The starting design is a 63-residue helical minibinder that lies against a bacterial antibiotic biosynthesis monooxygenase, mainly through its third helix. All structures and effects on binding described here come from computational prediction and are plausible estimates, not measurements.

Target sequence: MAKRVTAVARVRARAGAEERVKRACLALVAPSRGEAGCLNYDLHQSADDPALFLFYENWESREDLERHLESKHSVQFDESTAGLLAEPEEVTFWEKLG

Starting design: MSAEERREAQARRLRQDLQERAERKGVDGRAYLEEFDRAVEEALLQGQRPILRAYIRIKRRLQ

In silico complex, binder last:
């Protein structure tokens, strides 16, 4: 039986690249929301650090999330942000407990 | 723990999972682990998405 998974991705733009990274992050939202198994795909900007962005995602199954990671728009995101990040993107996985 | 340390810890866990899958399948895992290690090396400044994609690709071949 498929088990839902939560993913949190943190993206920090290099100084001067904030708007370009924001645009690249926004470009992921609509295509990702259209994928089978996407329950939500929400982009946030830190209230304390305008260079820091966070995706909060829930997927119907691990397989759906894995397909998303291999998607054209996911690969395009990596390409469009190459050289623009202050640190490597971090992606973590969570199980909802409440 | 730093972001780099968390990324390295994740890569180690994924690598261990691939090794275990190869063992369960009864195949020599060395080539698969070398492929994964190269992907980790190449992803140095890009982050975890390419590492996760390499893991997914290799895991499917070990199913």
């Amino acid at each position: 039986m498929a088990k839902r998974v939560t993913a949190v991705a943190r993206v920090r733009a290099r100084a001067g690249a904030e708007e370009r990274v924001k645009r690249a992050c926004l470009a992921l939202v609509a295509p990702s929301r259209g994928e089978a198994g996407c329950l939500n795909y929400d982009l946030h900007q830190s209230a304390d650090d305008p260079a820091l962005f966070l995706f909060y995602e829930n997927w119907e199954s691990r397989e759906d999330l894995e397909r998303h990671l291999e998607s054209k728009h996911s690969v395009q995101f990596d390409e469009s942000t190459a050289g623009l990040l202050a640190e490597p993107e971090e992606v973590t996985f969570w199980e909802k407990l409440g | 723990m730093s972001a780099e340390e968390r990324r390295e810890a994740q890569a180690r866990r994924l690598r261990q999972d691939l090794q275990e899958r190869a063992e369960r399948k009864g195949v020599d895992g060395r080539a698969y682990l070398e492929e994964f290690d190269r992907a980790v090396e190449e992803a140095l400044l890009q982050g975890q998405r390419p590492i996760l994609r390499a893991y997914i690709r290799i895991k499917r071949r070990l199913q």

Target residues are labelled as such throughout; all others belong to the binder. At the start of helix 3, Gln48 hydrogen-bonds to the backbone of target Glu89 and Val91. Arg49 and Arg53 form salt bridges with target Glu89 and Asp78, respectively, and both hydrogen-bond to target Ser74. Leu52 covers target Leu69, Val91 and Phe93, while Ile56 rests against target Glu66 and Leu69. Farther along, Lys59 pairs with target Glu66 and Arg60 with target Glu70. From helix 1, Arg6, Arg7 and Gln10 reach target Glu90, Pro88 and Val91, respectively.

## Mutant 1: position 44

With p.Leu44Phe, in helix 2, the modelled interface is essentially unchanged. Leucine and phenylalanine both only graze target Pro88, so the ring apparently finds little to engage, and some packing between Arg6 and target Glu90 is lost. The starting sequence remains the working design, the base for further changes and comparisons.

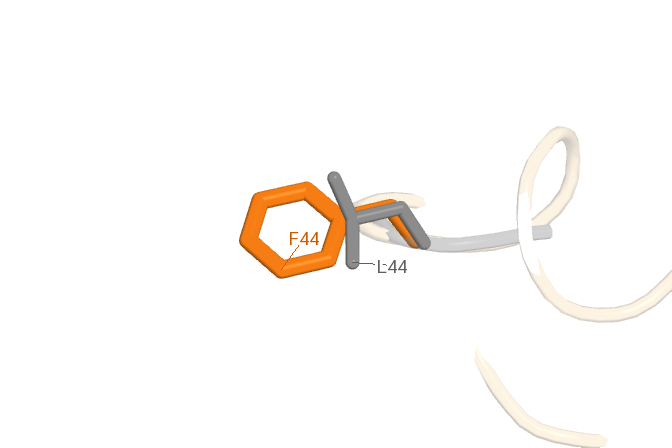
The p.Leu44Phe site, with the old side chain gray and the new one orange; target residues, blue in close-ups, are too distant to appear here. Each close-up shows one of several predicted models, with close polar atoms joined by dashes; the description keeps to bonds found in a majority of the models.

## Mutant 2: position 53

The helix 3 change p.Arg53Tyr underperforms severely in silico. Arginine hydrogen-bonds to target Ser74 and the backbone of target Leu69, forms a salt bridge with target Asp78, and lies along target Glu70 and Val75. With tyrosine the binder cannot be placed reliably, probably because a rigid, neutral ring cannot reproduce this network.

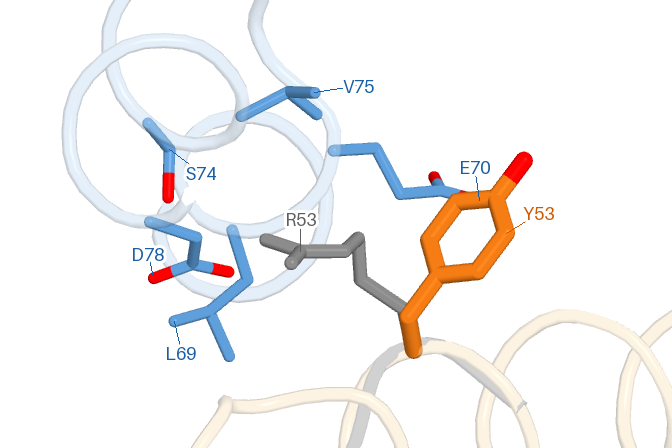
The p.Arg53Tyr mutant overlaid on the earlier pose, with target Leu69, Glu70, Ser74, Val75 and Asp78.

## Mutant 3: position 48

The p.Gln48Lys mutant comes out behind in the prediction. Lysine still touches target Glu90 but loses the hydrogen bonds to the backbone of target Glu89 and Val91. Arg49 and Arg53 also lose their bonds to target Ser74, suggesting that position 48 helps seat the helix.

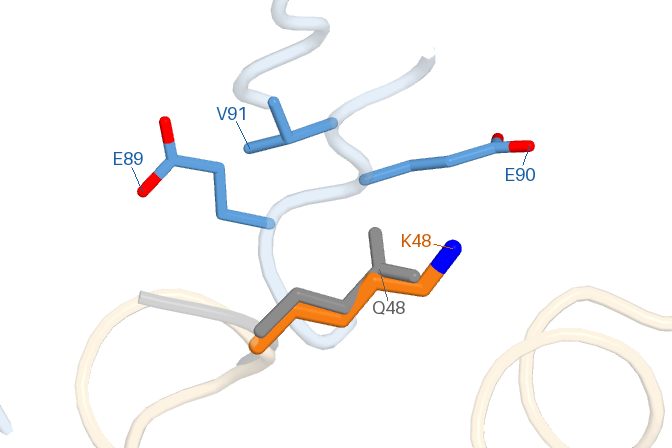
The p.Gln48Lys change beside target Glu89, Glu90 and Val91.

## Mutant 4: position 53

With p.Arg53Asn, the modelled interface deteriorates sharply, and no dependable binding arrangement emerges. Asparagine can form hydrogen bonds, but it has no charge to offer target Asp78 and is probably too short to link target Leu69 and Ser74 as arginine does.

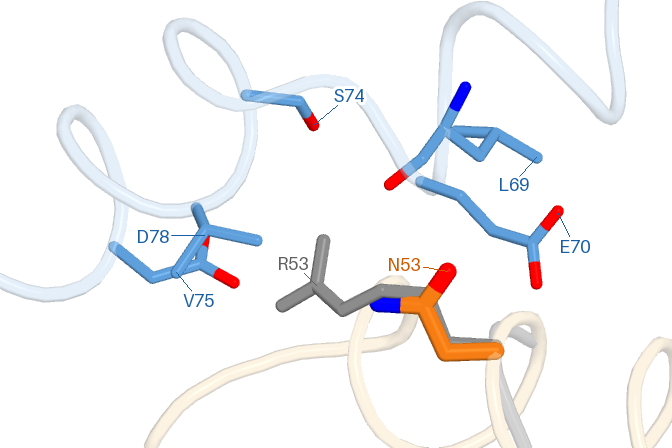
The p.Arg53Asn mutant superposed on the earlier pose, near target Leu69, Ser74 and Asp78.

## Mutant 5: position 60

Near the end of helix 3, p.Arg60Tyr comes out far behind in the prediction. The change removes the salt bridge to target Glu70, and the binder's placement becomes uncertain. Charge pairing seems to matter even at this end of the interface.

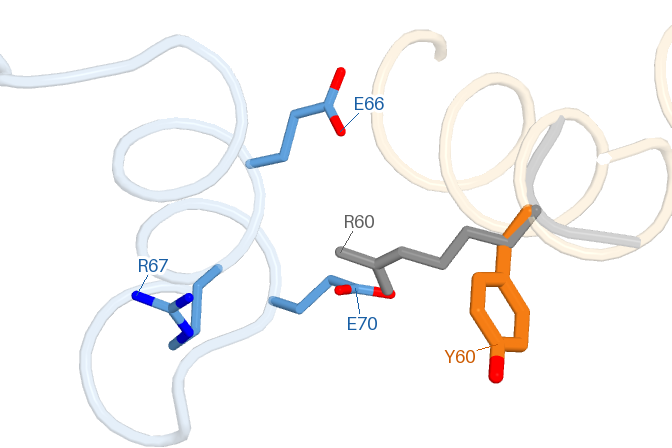
The p.Arg60Tyr mutant overlaid on the earlier pose, with target Glu66, Arg67 and Glu70.

## Mutant 6: position 47

The p.Gly47Phe mutant underperforms by a wide margin in silico. Glycine, in the loop before helix 3, only brushes target Pro88 and Glu89, yet its replacement leaves no trustworthy pose. Lost contacts do not explain this; the turn may need glycine's backbone freedom or lack room for a ring.

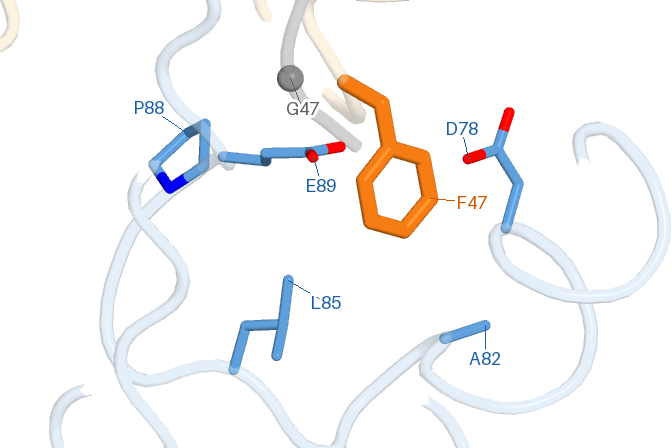
The p.Gly47Phe change among target Asp78, Ala82, Leu85, Pro88 and Glu89.

## Mutant 7: position 48

With p.Gln48Ser, the modelled interface improves. Serine preserves glutamine's contacts with target Glu89, Glu90 and Val91 and adds a side-chain hydrogen bond to the backbone of target Glu89. A small hydroxyl-bearing residue appears well suited to a spot where the backbones approach closely. This mutant becomes the working design.

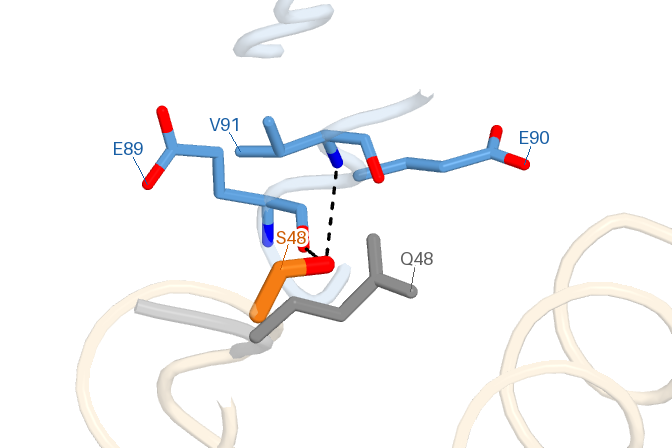
The p.Gln48Ser change beside target Glu89, Glu90 and Val91.

## Mutant 8: positions 7 and 56

Together, p.Arg7Glu and p.Ile56Val come out ahead in the prediction. Glu7 gives up arginine's contact with target Pro88 and only skirts target Glu89 and Glu90. Val56 stays against target Glu66, although both it and Leu52 lose touch with target Leu69.

Elsewhere, Ala3 and Glu4 settle against target Glu87 and Pro88, respectively, and Gln46 gains a hydrogen bond to target Thr81. This redistribution may explain the benefit, but neither change can be credited alone. Both enter the working design.

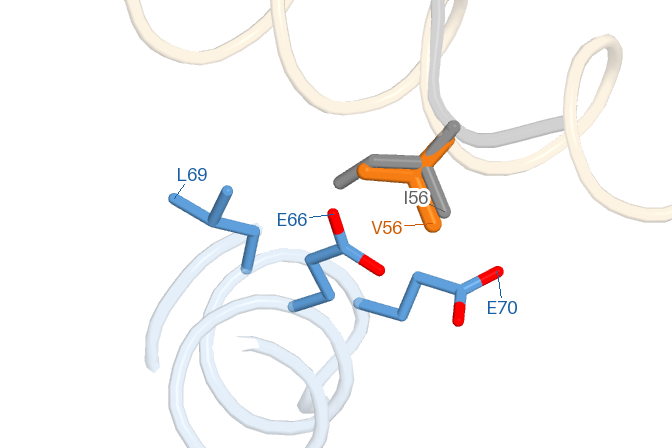
The p.Ile56Val change with target Glu66, Leu69 and Glu70.

## Mutant 9: positions 46 and 48

Combining p.Gln46Ile with p.Ser48Asp makes the modelled interface deteriorate greatly, leaving the pose unresolved. In helix 2, isoleucine cannot supply glutamine's side-chain hydrogen bond to target Thr81. Aspartate would put a negative charge where serine nestles beside target Glu89 and Glu90. Either change, or both, could be responsible.

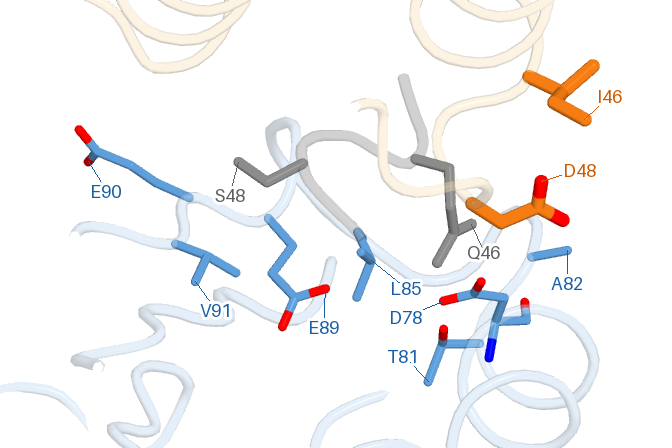
The p.Gln46Ile and p.Ser48Asp changes overlaid on the earlier pose, near target Asp78, Thr81, Glu89, Glu90 and Val91.

## Mutant 10: position 4

In helix 1, p.Glu4Asn underperforms in silico. Glutamate rests against target Pro88, whereas the shorter asparagine scarcely reaches it. Arg6 also ends up near the like-charged target Arg10, so looser packing and repulsion may both contribute.

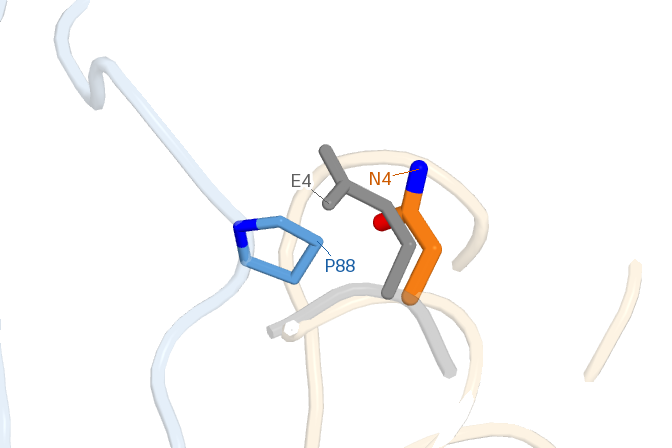
The p.Glu4Asn change next to target Pro88.

## Mutant 11: position 6

The p.Arg6Val mutant comes out behind in the prediction. Arginine's salt bridge to target Glu90 gives way to glancing contact with target Glu90 and Thr92. Ala3 and Glu4 also release target Glu87 and Pro88, suggesting that Arg6 tethers helix 1. A new contact between Val56 and target Glu70 does not compensate.

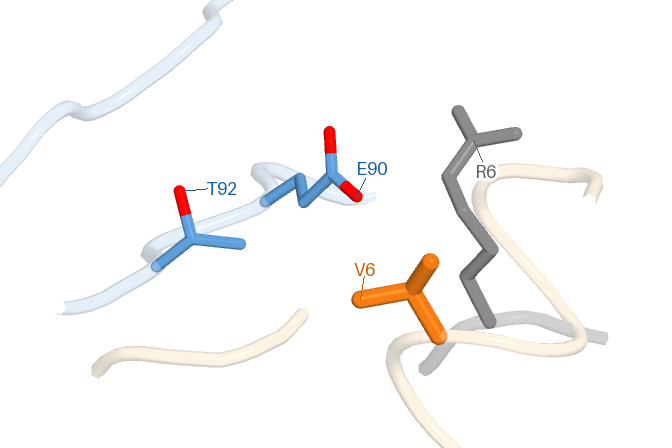
The p.Arg6Val change with target Glu90 and Thr92.

## Mutant 12: position 46

With p.Gln46Phe, the modelled interface deteriorates markedly. Glutamine touches target Asp78, hydrogen-bonds to target Thr81 and pairs its backbone with that of target Glu89. Phenylalanine instead leans on target Ala82, a nonpolar contact that seems a poor substitute for those directional bonds.

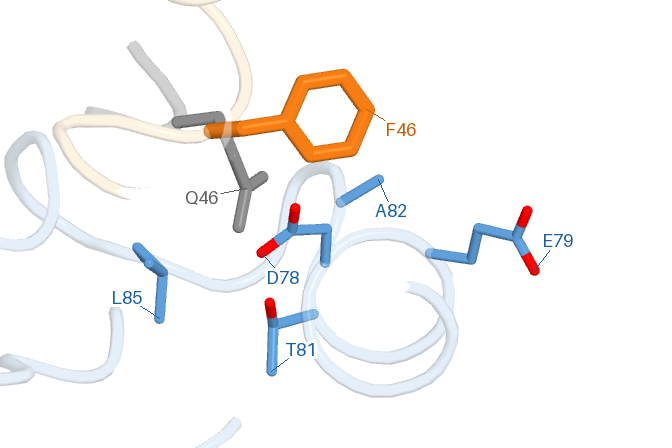
The p.Gln46Phe change among target Asp78, Glu79, Thr81, Ala82 and Leu85.

## Mutant 13: position 50

Early in helix 3, p.Pro50Glu underperforms heavily in silico. Either residue makes only marginal contact with target Asp78, but Gln46 now loses its hydrogen bonds to target Thr81 and Glu89, and Ser48 parts from target Glu90. Proline may hold the adjoining turn in shape, and glutamate may also be repelled by the acidic surface.

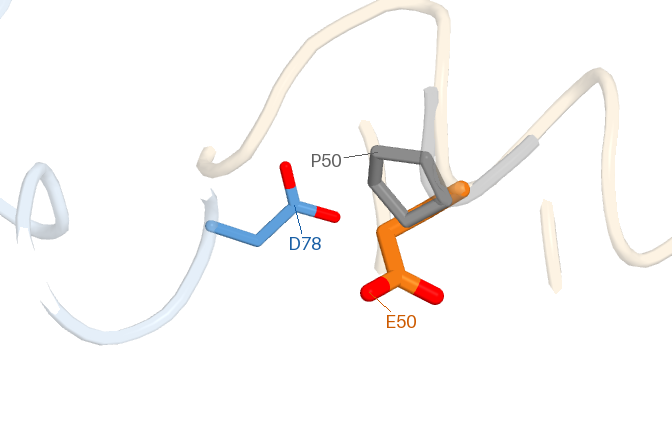
The p.Pro50Glu change next to target Asp78.

## Mutant 14: position 53

Introduced into the current working design, p.Arg53Asn comes out far behind in the prediction. Arginine's bonds to target Leu69, Ser74 and Asp78 again give way to an uncertain pose. The changes adopted so far apparently cannot make up for that network.

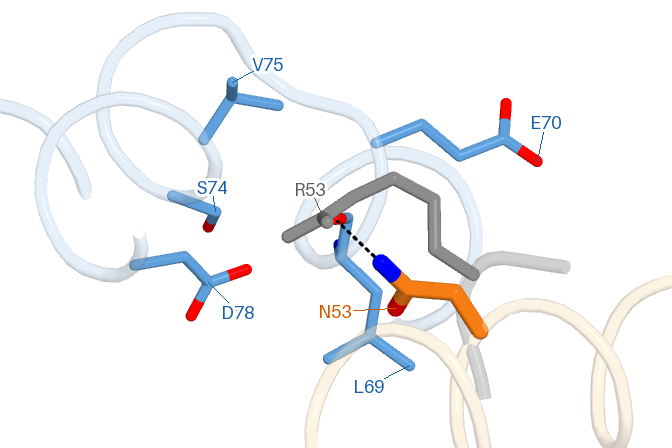
The p.Arg53Asn change with target Leu69, Glu70, Ser74, Val75 and Asp78.

## Mutant 15: positions 52 and 53

The mutant carrying p.Leu52Phe and p.Arg53Lys strongly underperforms in silico and has no reliable placement. Phenylalanine may crowd leucine's site against target Val91 and Phe93. Lysine keeps a positive charge for target Asp78 but lacks arginine's broad, planar set of hydrogen-bond donors. The effects cannot be separated here.

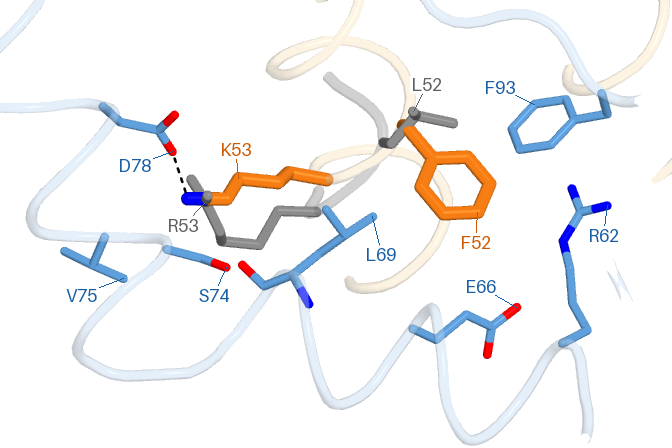
The p.Leu52Phe and p.Arg53Lys changes near target Leu69, Ser74, Asp78 and Phe93.

## Mutant 16: position 10

The helix 1 change p.Gln10Leu outperforms the working design in silico and is carried forward. Glutamine's hydrogen bond to the backbone of target Val91 disappears, and leucine makes no lasting target contact. However, Ala3 and Glu7 replace Glu4 against target Pro88, and Arg6 gains a hydrogen bond to that proline's backbone. The benefit is presumably indirect, perhaps because helix-favoring leucine steadies or repositions helix 1.

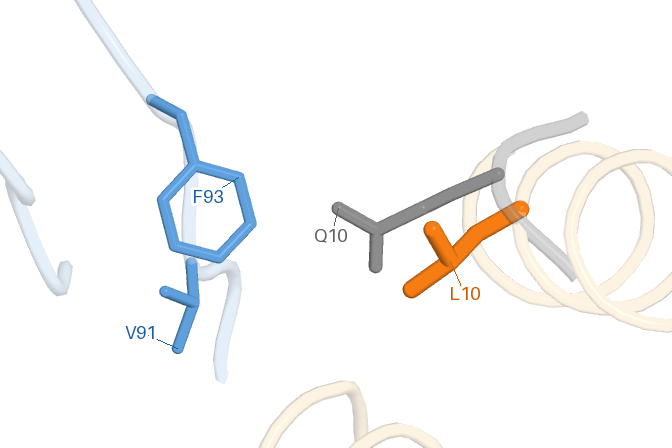
The p.Gln10Leu change with target Val91 and Phe93.

## Mutant 17: position 53

When p.Arg53Asn is made in the design carrying Leu10, the modelled interface deteriorates severely. Arginine here hydrogen-bonds to the backbone of target Ser74 in addition to its previous contacts. Asparagine once more leaves the pose in doubt, consistent with a need for reach and charge.

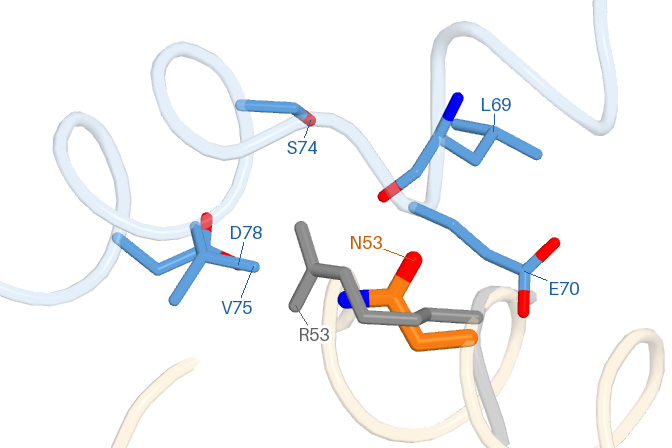
The p.Arg53Asn mutant superposed on the earlier pose, with target Leu69, Glu70, Ser74, Val75 and Asp78.

## Mutant 18: position 48

The p.Ser48Val mutant comes out far behind in the prediction. Valine still touches target Val91, but serine's hydrogen bonds to the backbone of target Glu89 and Val91 vanish. Arg6 and Glu7 also lose contacts with target Pro88. A branched side chain without a hydroxyl probably hinders close backbone pairing.

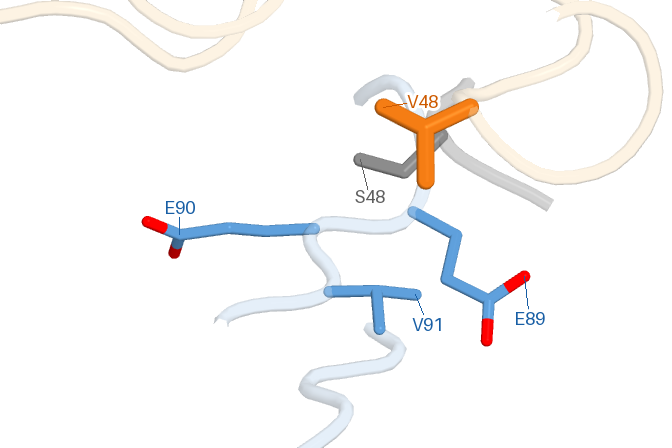
The p.Ser48Val change beside target Glu89, Glu90 and Val91.

## Mutant 19: position 46

With p.Gln46His, the design underperforms greatly in silico. Histidine retains the backbone pairing with target Glu89 but loses the contact with target Asp78 and the hydrogen bond to target Thr81. Pro50 also leaves target Asp78, and Arg57 loses its salt bridge to target Glu70. Polarity alone seems insufficient without glutamine's flexible reach.

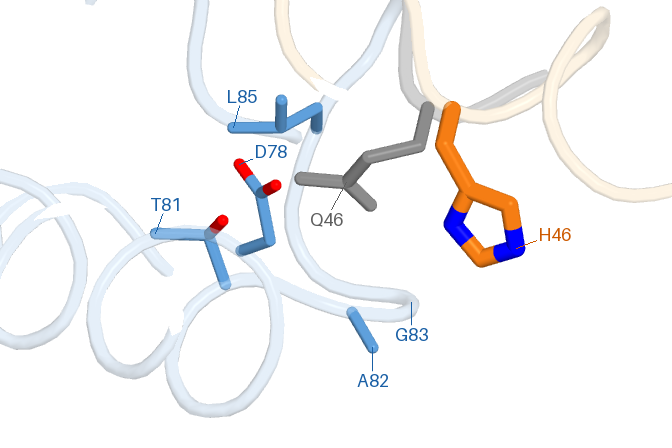
The p.Gln46His change among target Asp78, Thr81, Ala82, Gly83 and Leu85.

## The final design and what the target favors

The best design is mutant 16, which combines p.Arg7Glu, p.Gln10Leu, p.Gln48Ser and p.Ile56Val. It comes out far ahead of the starting design in the prediction, with a confidently modelled interface.

Final design: MSAEEREEALARRLRQDLQERAERKGVDGRAYLEEFDRAVEEALLQGSRPILRAYVRIKRRLQ

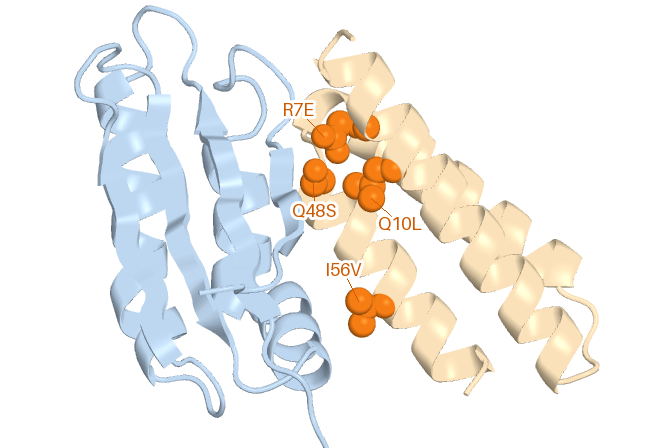
The whole final complex, with the target pale blue, the binder pale orange and side chains that differ from the start shown as orange spheres.

The predictions favor a positively charged helix 3 against the target's acidic surface. Arg53 appears central, linking target Leu69, Ser74 and Asp78. Arg49 pairs with target Asp78 and Glu89, Arg57 and Arg60 with target Glu70, and Lys59 with target Glu66. Among these charges, modest aliphatic side chains supply packing: Leu52 against target Val91 and Phe93, and Val56 against target Glu66 and Glu70.

Around the turn, the favored residues are glutamine at 46 to reach target Thr81, glycine at 47, serine at 48 to bond to the target backbone, and proline at 50. Helix 1 does best with Arg6 paired to target Glu90, close contact around target Pro88, and leucine rather than glutamine at 10.

The predictions argue against neutral replacements for Arg6, Arg53 or Arg60, asparagine at 4, rings at 46 or 47, lysine or valine at 48, and glutamate at 50.